# Reading a nanobody interface against secondary thiamine-phosphate synthase

The starting design was a 117-residue nanobody (VHH) with no reliable position on its target, a secondary thiamine-phosphate synthase from Gammaproteobacteria. All structures and binding effects here are computed estimates, and none was measured.

Target sequence: MHSASTVLSLQTRGGQLVEFTTELERWVAQQPITEGLCSVWLRHTSAGLIVCENADPDVQRDLRRYLWDLVPDGDTRFVHTAEGPDDMPAHVRSVLTGCQLSIPIIAGQLQLGTWQGVFVWEFRAQSHRRTLAVSLLGV

Starting nanobody: QVQLQESGGGLVQAGGSLRLSCKASGITISDYTMTWYRQAPGKERELVALIKPDGKTRTVDSVKGRFTISRDNVQNTVYLEMNNLKPEDTAVYYCNAFDSRYGVEYWGQGTQVTVSS

The predicted pose of the binder on its target:
Amino acid sequence: MHSASTVLSLQTRGGQLVEFTTELERWVAQQPITEGLCSVWLRHTSAGLIVCENADPDVQRDLRRYLWDLVPDGDTRFVHTAEGPDDMPAHVRSVLTGCQLSIPIIAGQLQLGTWQGVFVWEFRAQSHRRTLAVSLLGV
Amino acid sequence: QVQLQESGGGLVQAGGSLRLSCKASGITISDYTMTWYRQAPGKERELVALIKPDGKTRTVDSVKGRFTISRDNVQNTVYLEMNNLKPEDTAVYYCNAFDSRYGVEYWGQGTQVTVSS
């Protein structure tokens, strides 16, 4: 049984999906694990961690529009307003999308399909630095 | 300054072939998902084919087997080879560059393809 861990840091812009698939695959390929699990943890409460299509930009455009319509900035139902109109909506979006991925490793490869990418989704209006903890466990 | 310049459009008979080119400057195309879109009069723009930075491609079902996307990284140019053209392929064809890491997108001006019956 082997384990390996790292921390990834990504610079984000407001509202953007930032793909880190290649970086993750490259790091996994350097590890002596052929069968196992890759765990990814987003260490933030105002961003999301998703698997999404990484090819057609219209998919990402539609997702952005849909989620901001569902959870708009400045919604008057929120009482937490001290950090601006986009803070509480970002927390809701984070709860809805989640902060973890579990990706199987088979034959030394992450089991992402051809069109699947892994993304950090920035839910705040301004740029941030977002950190991910990554752990592998397997044989 | 980023520019995407499409060329190779024109009038062609049904069953014919064309090769579209998209010459890029100001970016390196192998860092981008390069996509061909088309828009027929009175219709919404639709994806036709794309090539990802890693070289993997996607072609929509309506043109699968007839259209092929490729690129030449030395010439910084993306191609759409269109075979067995049909009147329903008539549209303005647009080149698009998209960097999914940063959400940056660029568009060309388009090139007209007209397929006569």
């Amino acid at each position: 049984m082997h384990s390996a861990s790292t921390v990834l840091s990504l610079q984000t812009r407001g509202g953007q999906l930032v793909e880190f698939t290649t970086e993750l695959e490259r790091w996994v390929a350097q590890q002596p694990i052929t069968e196992g699990l890759c765990s990814v943890w987003l260490r933030h409460t105002s961003a999301g961690l998703i698997v999404c299509e990484n090819a057609d930009p219209d998919v990402q455009r539609d997702l952005r529009r849909y989620l901001w319509d569902l959870v708009p900035d400045g919604d008057t139902r929120f009482v937490h307003t001290a950090e601006g109109p986009d803070d509480m909506p970002a927390h809701v979006r984070s709860v809805l999308t989640g902060c973890q991925l579990s990706i199987p490793i088979i034959a030394g490869q992450l089991q992402l399909g051809t069109w699947q990418g892994v993304f950090v989704w920035e839910f705040r209006a301004q740029s941030h630095r977002r950190t991910l903890a990554v752990s592998l466990l397997g044989v | 300054q980023v520019q995407l310049q499409e060329s190779g459009g024109g009038l062609v008979q049904a069953g014919g072939s064309l090769r579209l080119s998209c010459k890029a400057s100001g970016i390196t195309i192998s860092d981008y998902t390069m996509t061909w879109y088309r828009q027929a009069p009175g219709k919404e723009r639709e994806l036709v084919a794309l090539i990802k930075p890693d070289g993997k491609t996607r072609t929509v079902d309506s043109v699968k087997g007839r259209f092929t996307i490729s690129r030449d990284n030395v010439q910084n140019t993306v191609y759409l080879e269109m075979n067995n053209l049909k009147p329903e392929d008539t549209a303005v064809y647009y080149c698009n560059a998209f960097d999914s890491r940063y959400g940056v997108e660029y568009w060309g001006q388009g090139t007209q393809v007209t397929v006569s019956s």

Residues are numbered sequentially along each chain rather than by an antibody scheme. Every mutation was made in the nanobody, the binder, and each mutant was built on and compared with the best design so far, called the current lead.

## 1. R58W and R101V

Applied to the starting binder, R58W and R101V were predicted to be detrimental to binding. They exchanged positive charges in CDR2 and CDR3 for hydrophobic side chains. Neither design had a trustworthy placement, so contacts could not explain the drop.

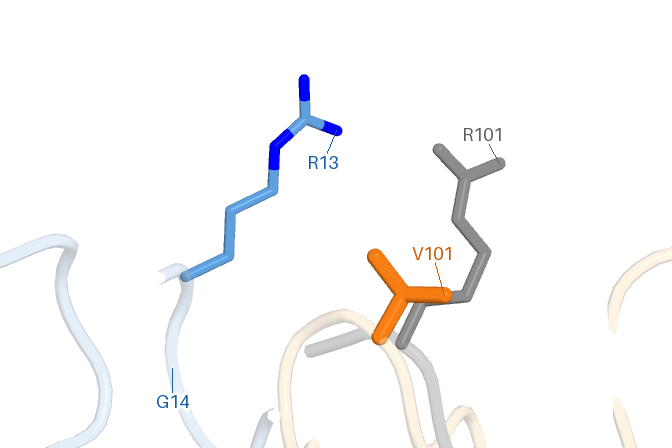
R101V near target Arg13 and Gly14, with the old binder laid onto the new pose; in the close-ups, old side chains are gray, new ones orange and target residues blue. The close-ups each come from a single predicted structure, whose polar contacts are dashed; the description keeps to bonds found in a majority of the models.

## 2. L50Y and R101H

The binder with L50Y and R101H was a weaker predicted hit than the current lead. A bulky phenol replaced leucine in CDR2, and a shorter, mostly uncharged histidine replaced arginine in CDR3. The complex stayed uncertain, leaving the cause unknown.

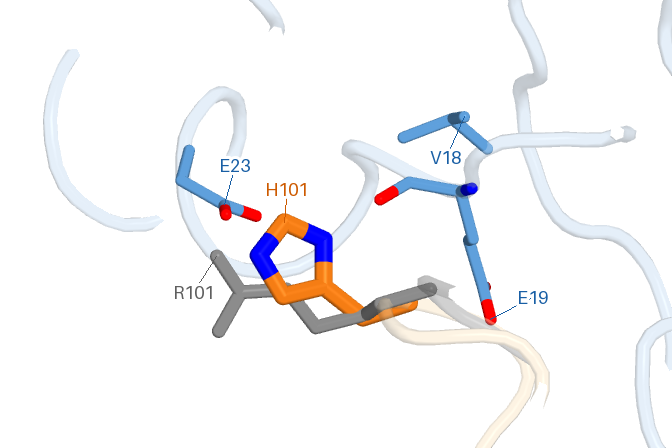
R101H beside target Val18, Glu19 and Glu23.

## 3. L50V and R58L

L50V with R58L seemed to hurt modelled binding. These CDR2 mutations shortened one hydrophobic side chain and removed the charge from a neighbour. Again there was no dependable interface to inspect.

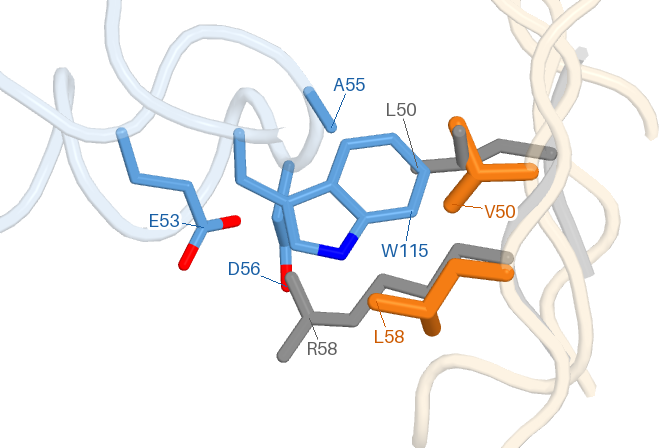
L50V and R58L with target Glu53, Ala55, Asp56 and Trp115.

## 4. T33I and F98K

The T33I/F98K mutant, modelled with the target, appeared to be a weaker binder. CDR1 lost a hydroxyl, while CDR3 traded an aromatic ring for a positive charge. With the docking still unresolved, neither could be singled out.

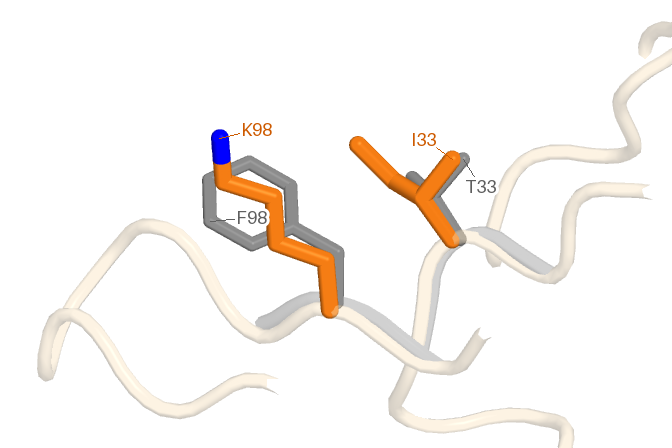
T33I and F98K, with the old binder laid onto the new pose and no target residue near enough to draw.

## 5. T33F and Y102R

Against the current lead, the computed outcome of T33F and Y102R was negative for binding. An aromatic ring entered CDR1 and another left CDR3, without producing a credible pose. The starting design remained the current lead.

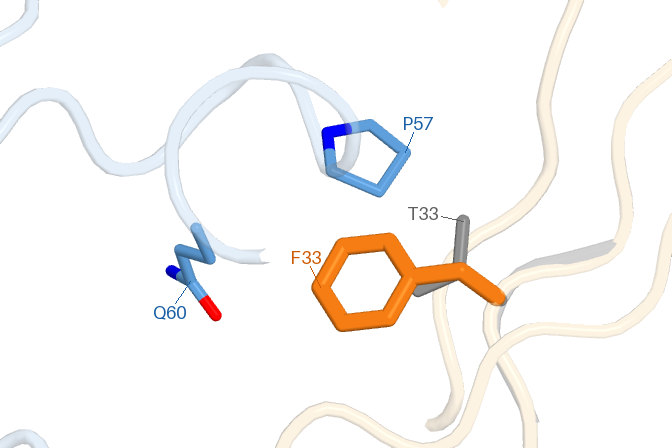
T33F near target Pro57 and Gln60, with the old binder laid onto the new pose.

## 6. K56N and T57S

With K56N and T57S engineered into CDR2, the target was predicted to find the binder a tighter partner. A defined pose emerged, in which binder Asn56 packed against target Thr114 and Trp115, and binder Ser57 grazed the same tryptophan. A compact, neutral amide may suit this loop better than a long, charged lysine, although the mutations were not separated. This mutant became the current lead.

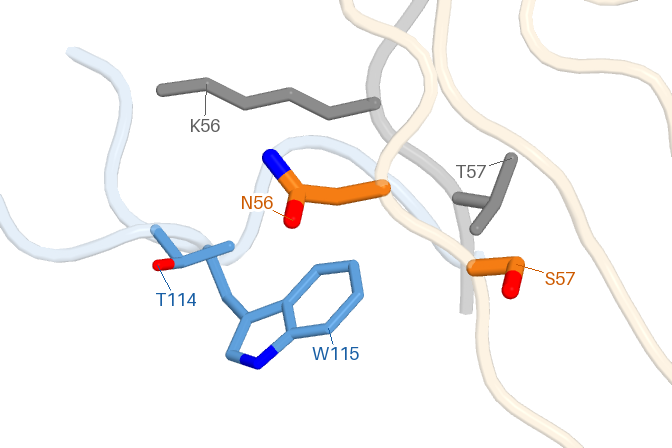
K56N and T57S beside target Thr114 and Trp115.

## 7. S57Y and G103K

S57Y and G103K together were predicted to be strongly detrimental to binding. Binder Ser57 had lain at the edge of target Trp115, and Gly103 in CDR3 had brushed target Arg13 and Gln16. The mutant lost its defined pose. Either enlargement could have crowded the interface, and the lysine may also have been repelled by target Arg13.

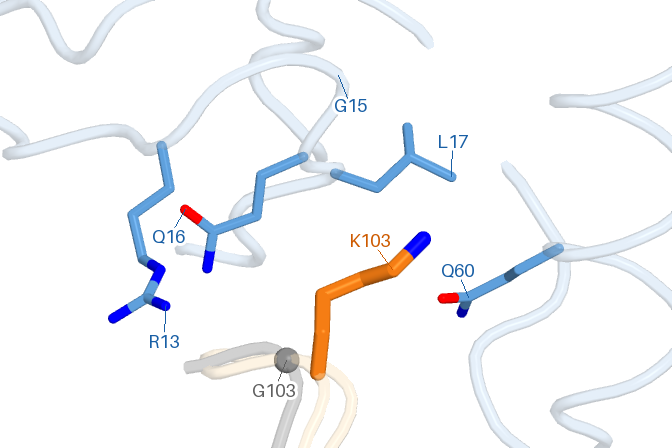
G103K among target Arg13, Gly15, Gln16, Leu17 and Gln60.

## 8. S57T and Y102R

Carrying S57T and Y102R, the binder was a comparable predicted hit to the current lead, which was retained. Binder Thr57 touched target Trp115 as lightly as serine had. Binder Arg102 kept the backbone hydrogen bonds that tyrosine had made to target Arg13 and Gln16. A contact made through the main chain can often survive a very different side chain.

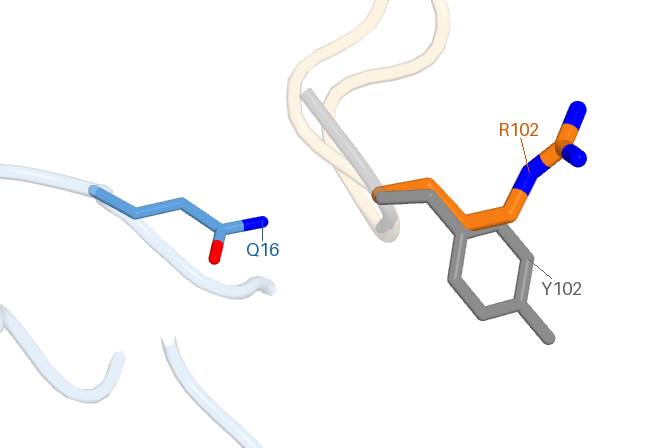
Y102R next to target Gln16.

## 9. N56A and R101L

N56A with R101L seemed to hurt predicted binding badly. Binder Asn56 had packed on target Thr114 and Trp115, while Arg101 had skimmed target Gln16, Val18 and Glu19. Afterwards the binder could no longer be placed reliably. Alanine may have offered too little packing surface, or leucine may have suited an acidic neighbourhood poorly; the pair could not distinguish these explanations.

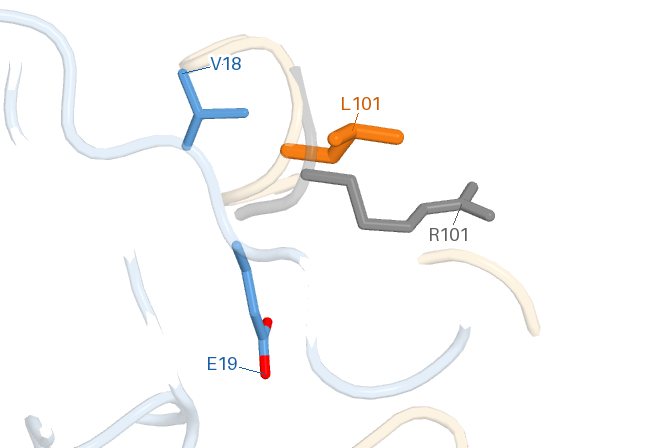
R101L near target Val18 and Glu19.

## 10. Y102M

Modelled in the complex, the Y102M mutant looked no different as a binder and was not carried forward. The backbone at this CDR3 position kept its hydrogen bond to target Gln16 but lost the one to Arg13. As a lone mutation, it gave direct evidence that the predicted interface did not need the aromatic ring.

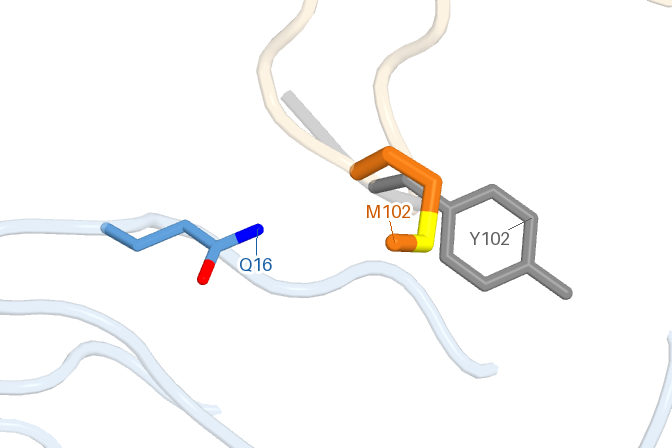
Y102M next to target Gln16.

## 11. S100T

Computed against the current lead, S100T was positive for binding. Binder Ser100 in CDR3 had held target Glu19 through both a backbone-to-backbone hydrogen bond and further hydrogen bonding. Threonine preserved this arrangement and added packing against that strand residue, plausibly through its extra methyl group.

Elsewhere, binder framework Tyr37 gained hydrogen bonds to Asp58 and Arg61 in a target helix, suggesting that the whole binder had settled slightly differently. The mutant became the current lead.

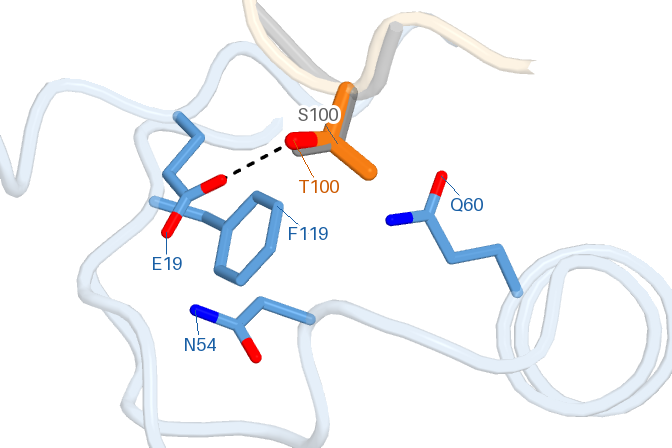
S100T with target Glu19, Asn54, Gln60 and Phe119.

## 12. T35N and R58L

Given T35N and R58L, the binder was expected to be a much looser partner, and its pose became uncertain. Thr35 in CDR1 had made only glancing contact with target Pro57. Binder Arg58 had formed a salt bridge with target Glu53 and packed against Trp115. Leucine cannot pair with a carboxylate, so R58L was a plausible culprit, though T35N may have contributed.

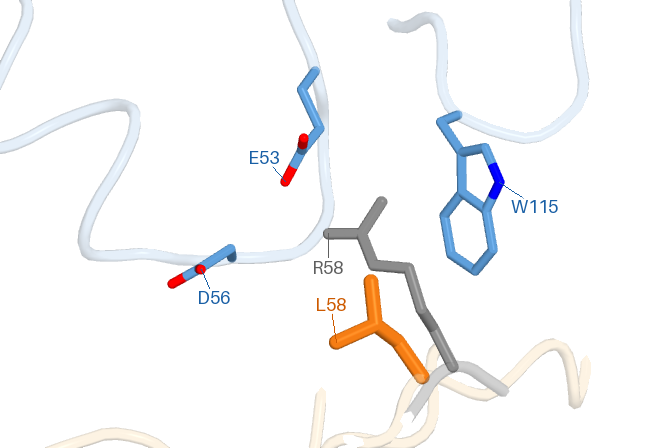
R58L facing target Glu53, Asp56 and Trp115.

## 13. T33N and P53K

T33N and P53K were predicted to benefit binding. In CDR1, Thr33 had packed on target Ala55, whereas Asn33 hydrogen-bonded to the backbone of target Asn54. In CDR2, Pro53 had lacked a consistent contact, and Lys53 just reached target Thr22.

An amide is well suited to pairing with exposed loop backbone, which made the new bond an appealing explanation. Replacing proline can also change a loop's flexibility, however, so the credit stayed with the pair. Both entered the current lead.

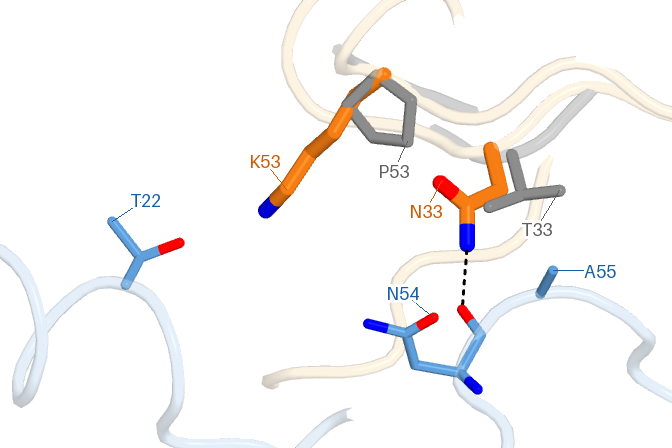
T33N and P53K with target Thr22, Asn54 and Ala55.

## 14. G103A

The binder with G103A was a predicted hit on a par with the current lead, and glycine was kept. Alanine maintained this position's backbone hydrogen bond to target Arg13 and added packing on Gln16. Meanwhile, binder Tyr102 lost its backbone bond to Gln16. There was evidently room for a methyl group, but the gain and loss may have cancelled.

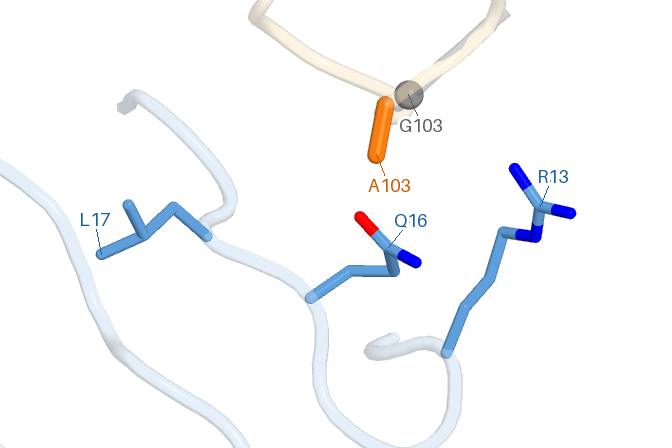
G103A beside target Arg13, Gln16 and Leu17.

## 15. F98M and V104L

F98M with V104L, both in CDR3, seemed to help modelled binding. Binder Phe98 had packed against target Pro57 and Gln60, while Met98 packed against Pro57 alone. Position 104 had no persistent target contact before or after, and binder Tyr102 lost its backbone bond to target Gln16.

These contacts did not explain the improvement. Flexible methionine might have fitted more comfortably, or leucine might have supported the loop's shape. Both mutations were carried into the current lead.

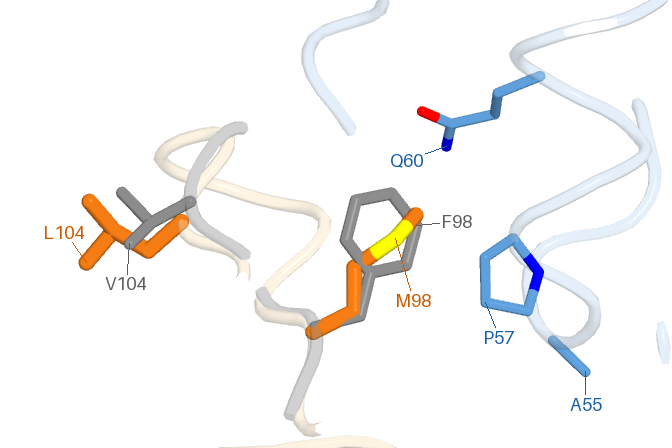
F98M and V104L, shown with target Ala55, Pro57 and Gln60.

## 16. T28D and Y102E

The T28D/Y102E mutant appeared much the same as a binder in the modelled complex, so the current lead stood. Position 28 in CDR1 had no lasting contact as either threonine or aspartate. Binder Glu102 kept the backbone hydrogen bond to target Arg13. Position 102 had now accepted positive, hydrophobic and negative replacements, consistent with a mainly backbone role.

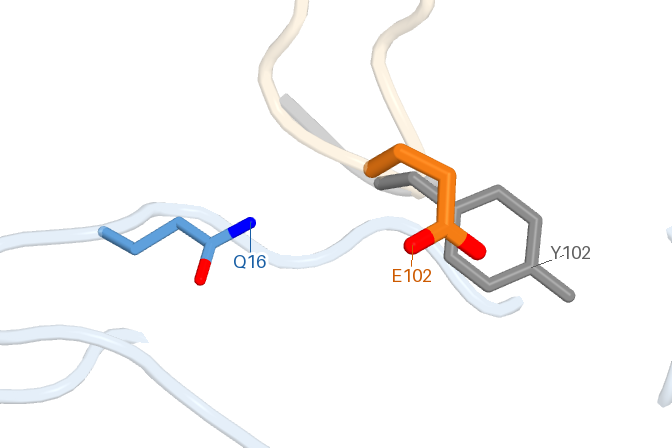
Y102E next to target Gln16.

## 17. T35Y and G103A

For T35Y with G103A, the computed outcome was strongly negative for binding. Where binder Thr35 had only brushed target Pro57, tyrosine packed on it and hydrogen-bonded to the backbone of target Ala55. However, binder Tyr37 lost its hydrogen bond and packing with target Asp58, and binder Leu50 came off Trp115. Position 103 lost its bond to target Arg13 and merely grazed Gln16.

G103A alone had been neutral in an earlier lead, which pointed to T35Y. The large ring probably made its own contacts by displacing its neighbours.

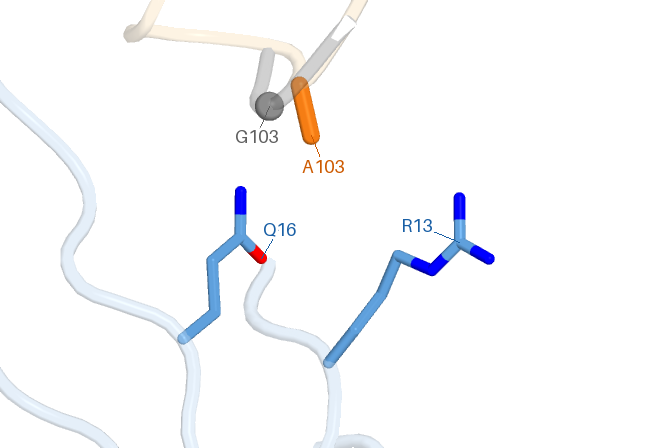
G103A near target Arg13 and Gln16.

## 18. N56K and S57T

With N56K and S57T restoring the original CDR2 residues at those positions, the target was predicted to find the binder a looser partner. Binder Lys56 packed on target Thr114 but lost asparagine's contact with Trp115. Position 57 still touched that tryptophan lightly, and binder Tyr102 regained its backbone bond to target Gln16. Since S57T had been tolerated in mutant 8, lost packing at position 56 was the likelier cause. The current lead was kept.

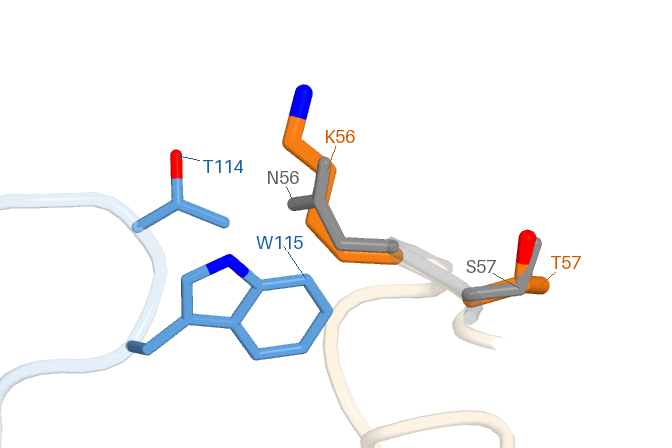
N56K and S57T beside target Thr114 and Trp115.

## What the target wants from a binder

The best design was mutant 15, which carried T33N, P53K, K56N, T57S, F98M, S100T and V104L. It was predicted to bind far better than the start, with moderate confidence in its interface.

Final nanobody: QVQLQESGGGLVQAGGSLRLSCKASGITISDYNMTWYRQAPGKERELVALIKKDGNSRTVDSVKGRFTISRDNVQNTVYLEMNNLKPEDTAVYYCNAMDTRYGLEYWGQGTQVTVSS

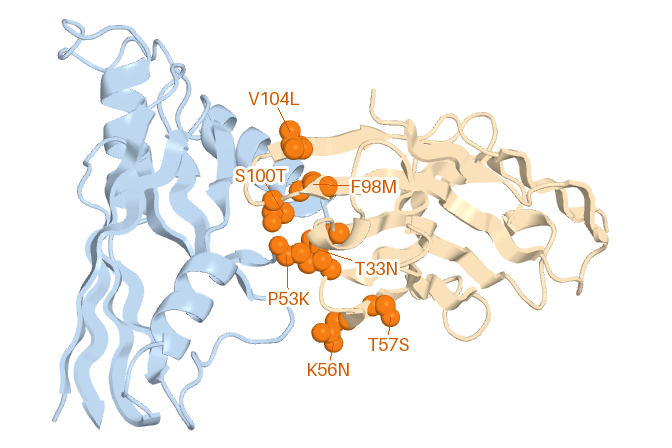
The final complex, with the target pale blue, the binder pale orange and side chains that differ from the start as orange spheres.

Around target Trp115, the predictions favored close packing by binder Leu50, Lys52, Asn56 and Arg58, with a compact amide at 56 and a small hydroxyl residue at 57. Arg58 also supplied a positive charge for target Glu53, and Lys52 hydrogen-bonded to target Asn54 and the Thr114 backbone.

Along target Asn54 to Asp58, the favored design offered Asn33 as a backbone partner, Leu47 and Leu50 as packing surfaces, Met98 against target Pro57, and Tyr37 as a hydrogen-bond partner for target Asp58.

In CDR3, threonine at 100, combining a hydroxyl with packing on target Glu19, was the only improvement isolated by a single mutation. Binder Arg101 and Glu105 formed salt bridges with target Glu23 and Arg61, respectively. Positions 102 and 103 held target Arg13 through their backbones; 102 tolerated varied side chains, while 103 accepted glycine or alanine.

The predictions argued against a bulky residue at binder position 35. Less firmly, because these mutations came in pairs, they disfavored large side chains at 57 and 103, lysine or alanine at 56, and loss of the arginines at 58 and 101.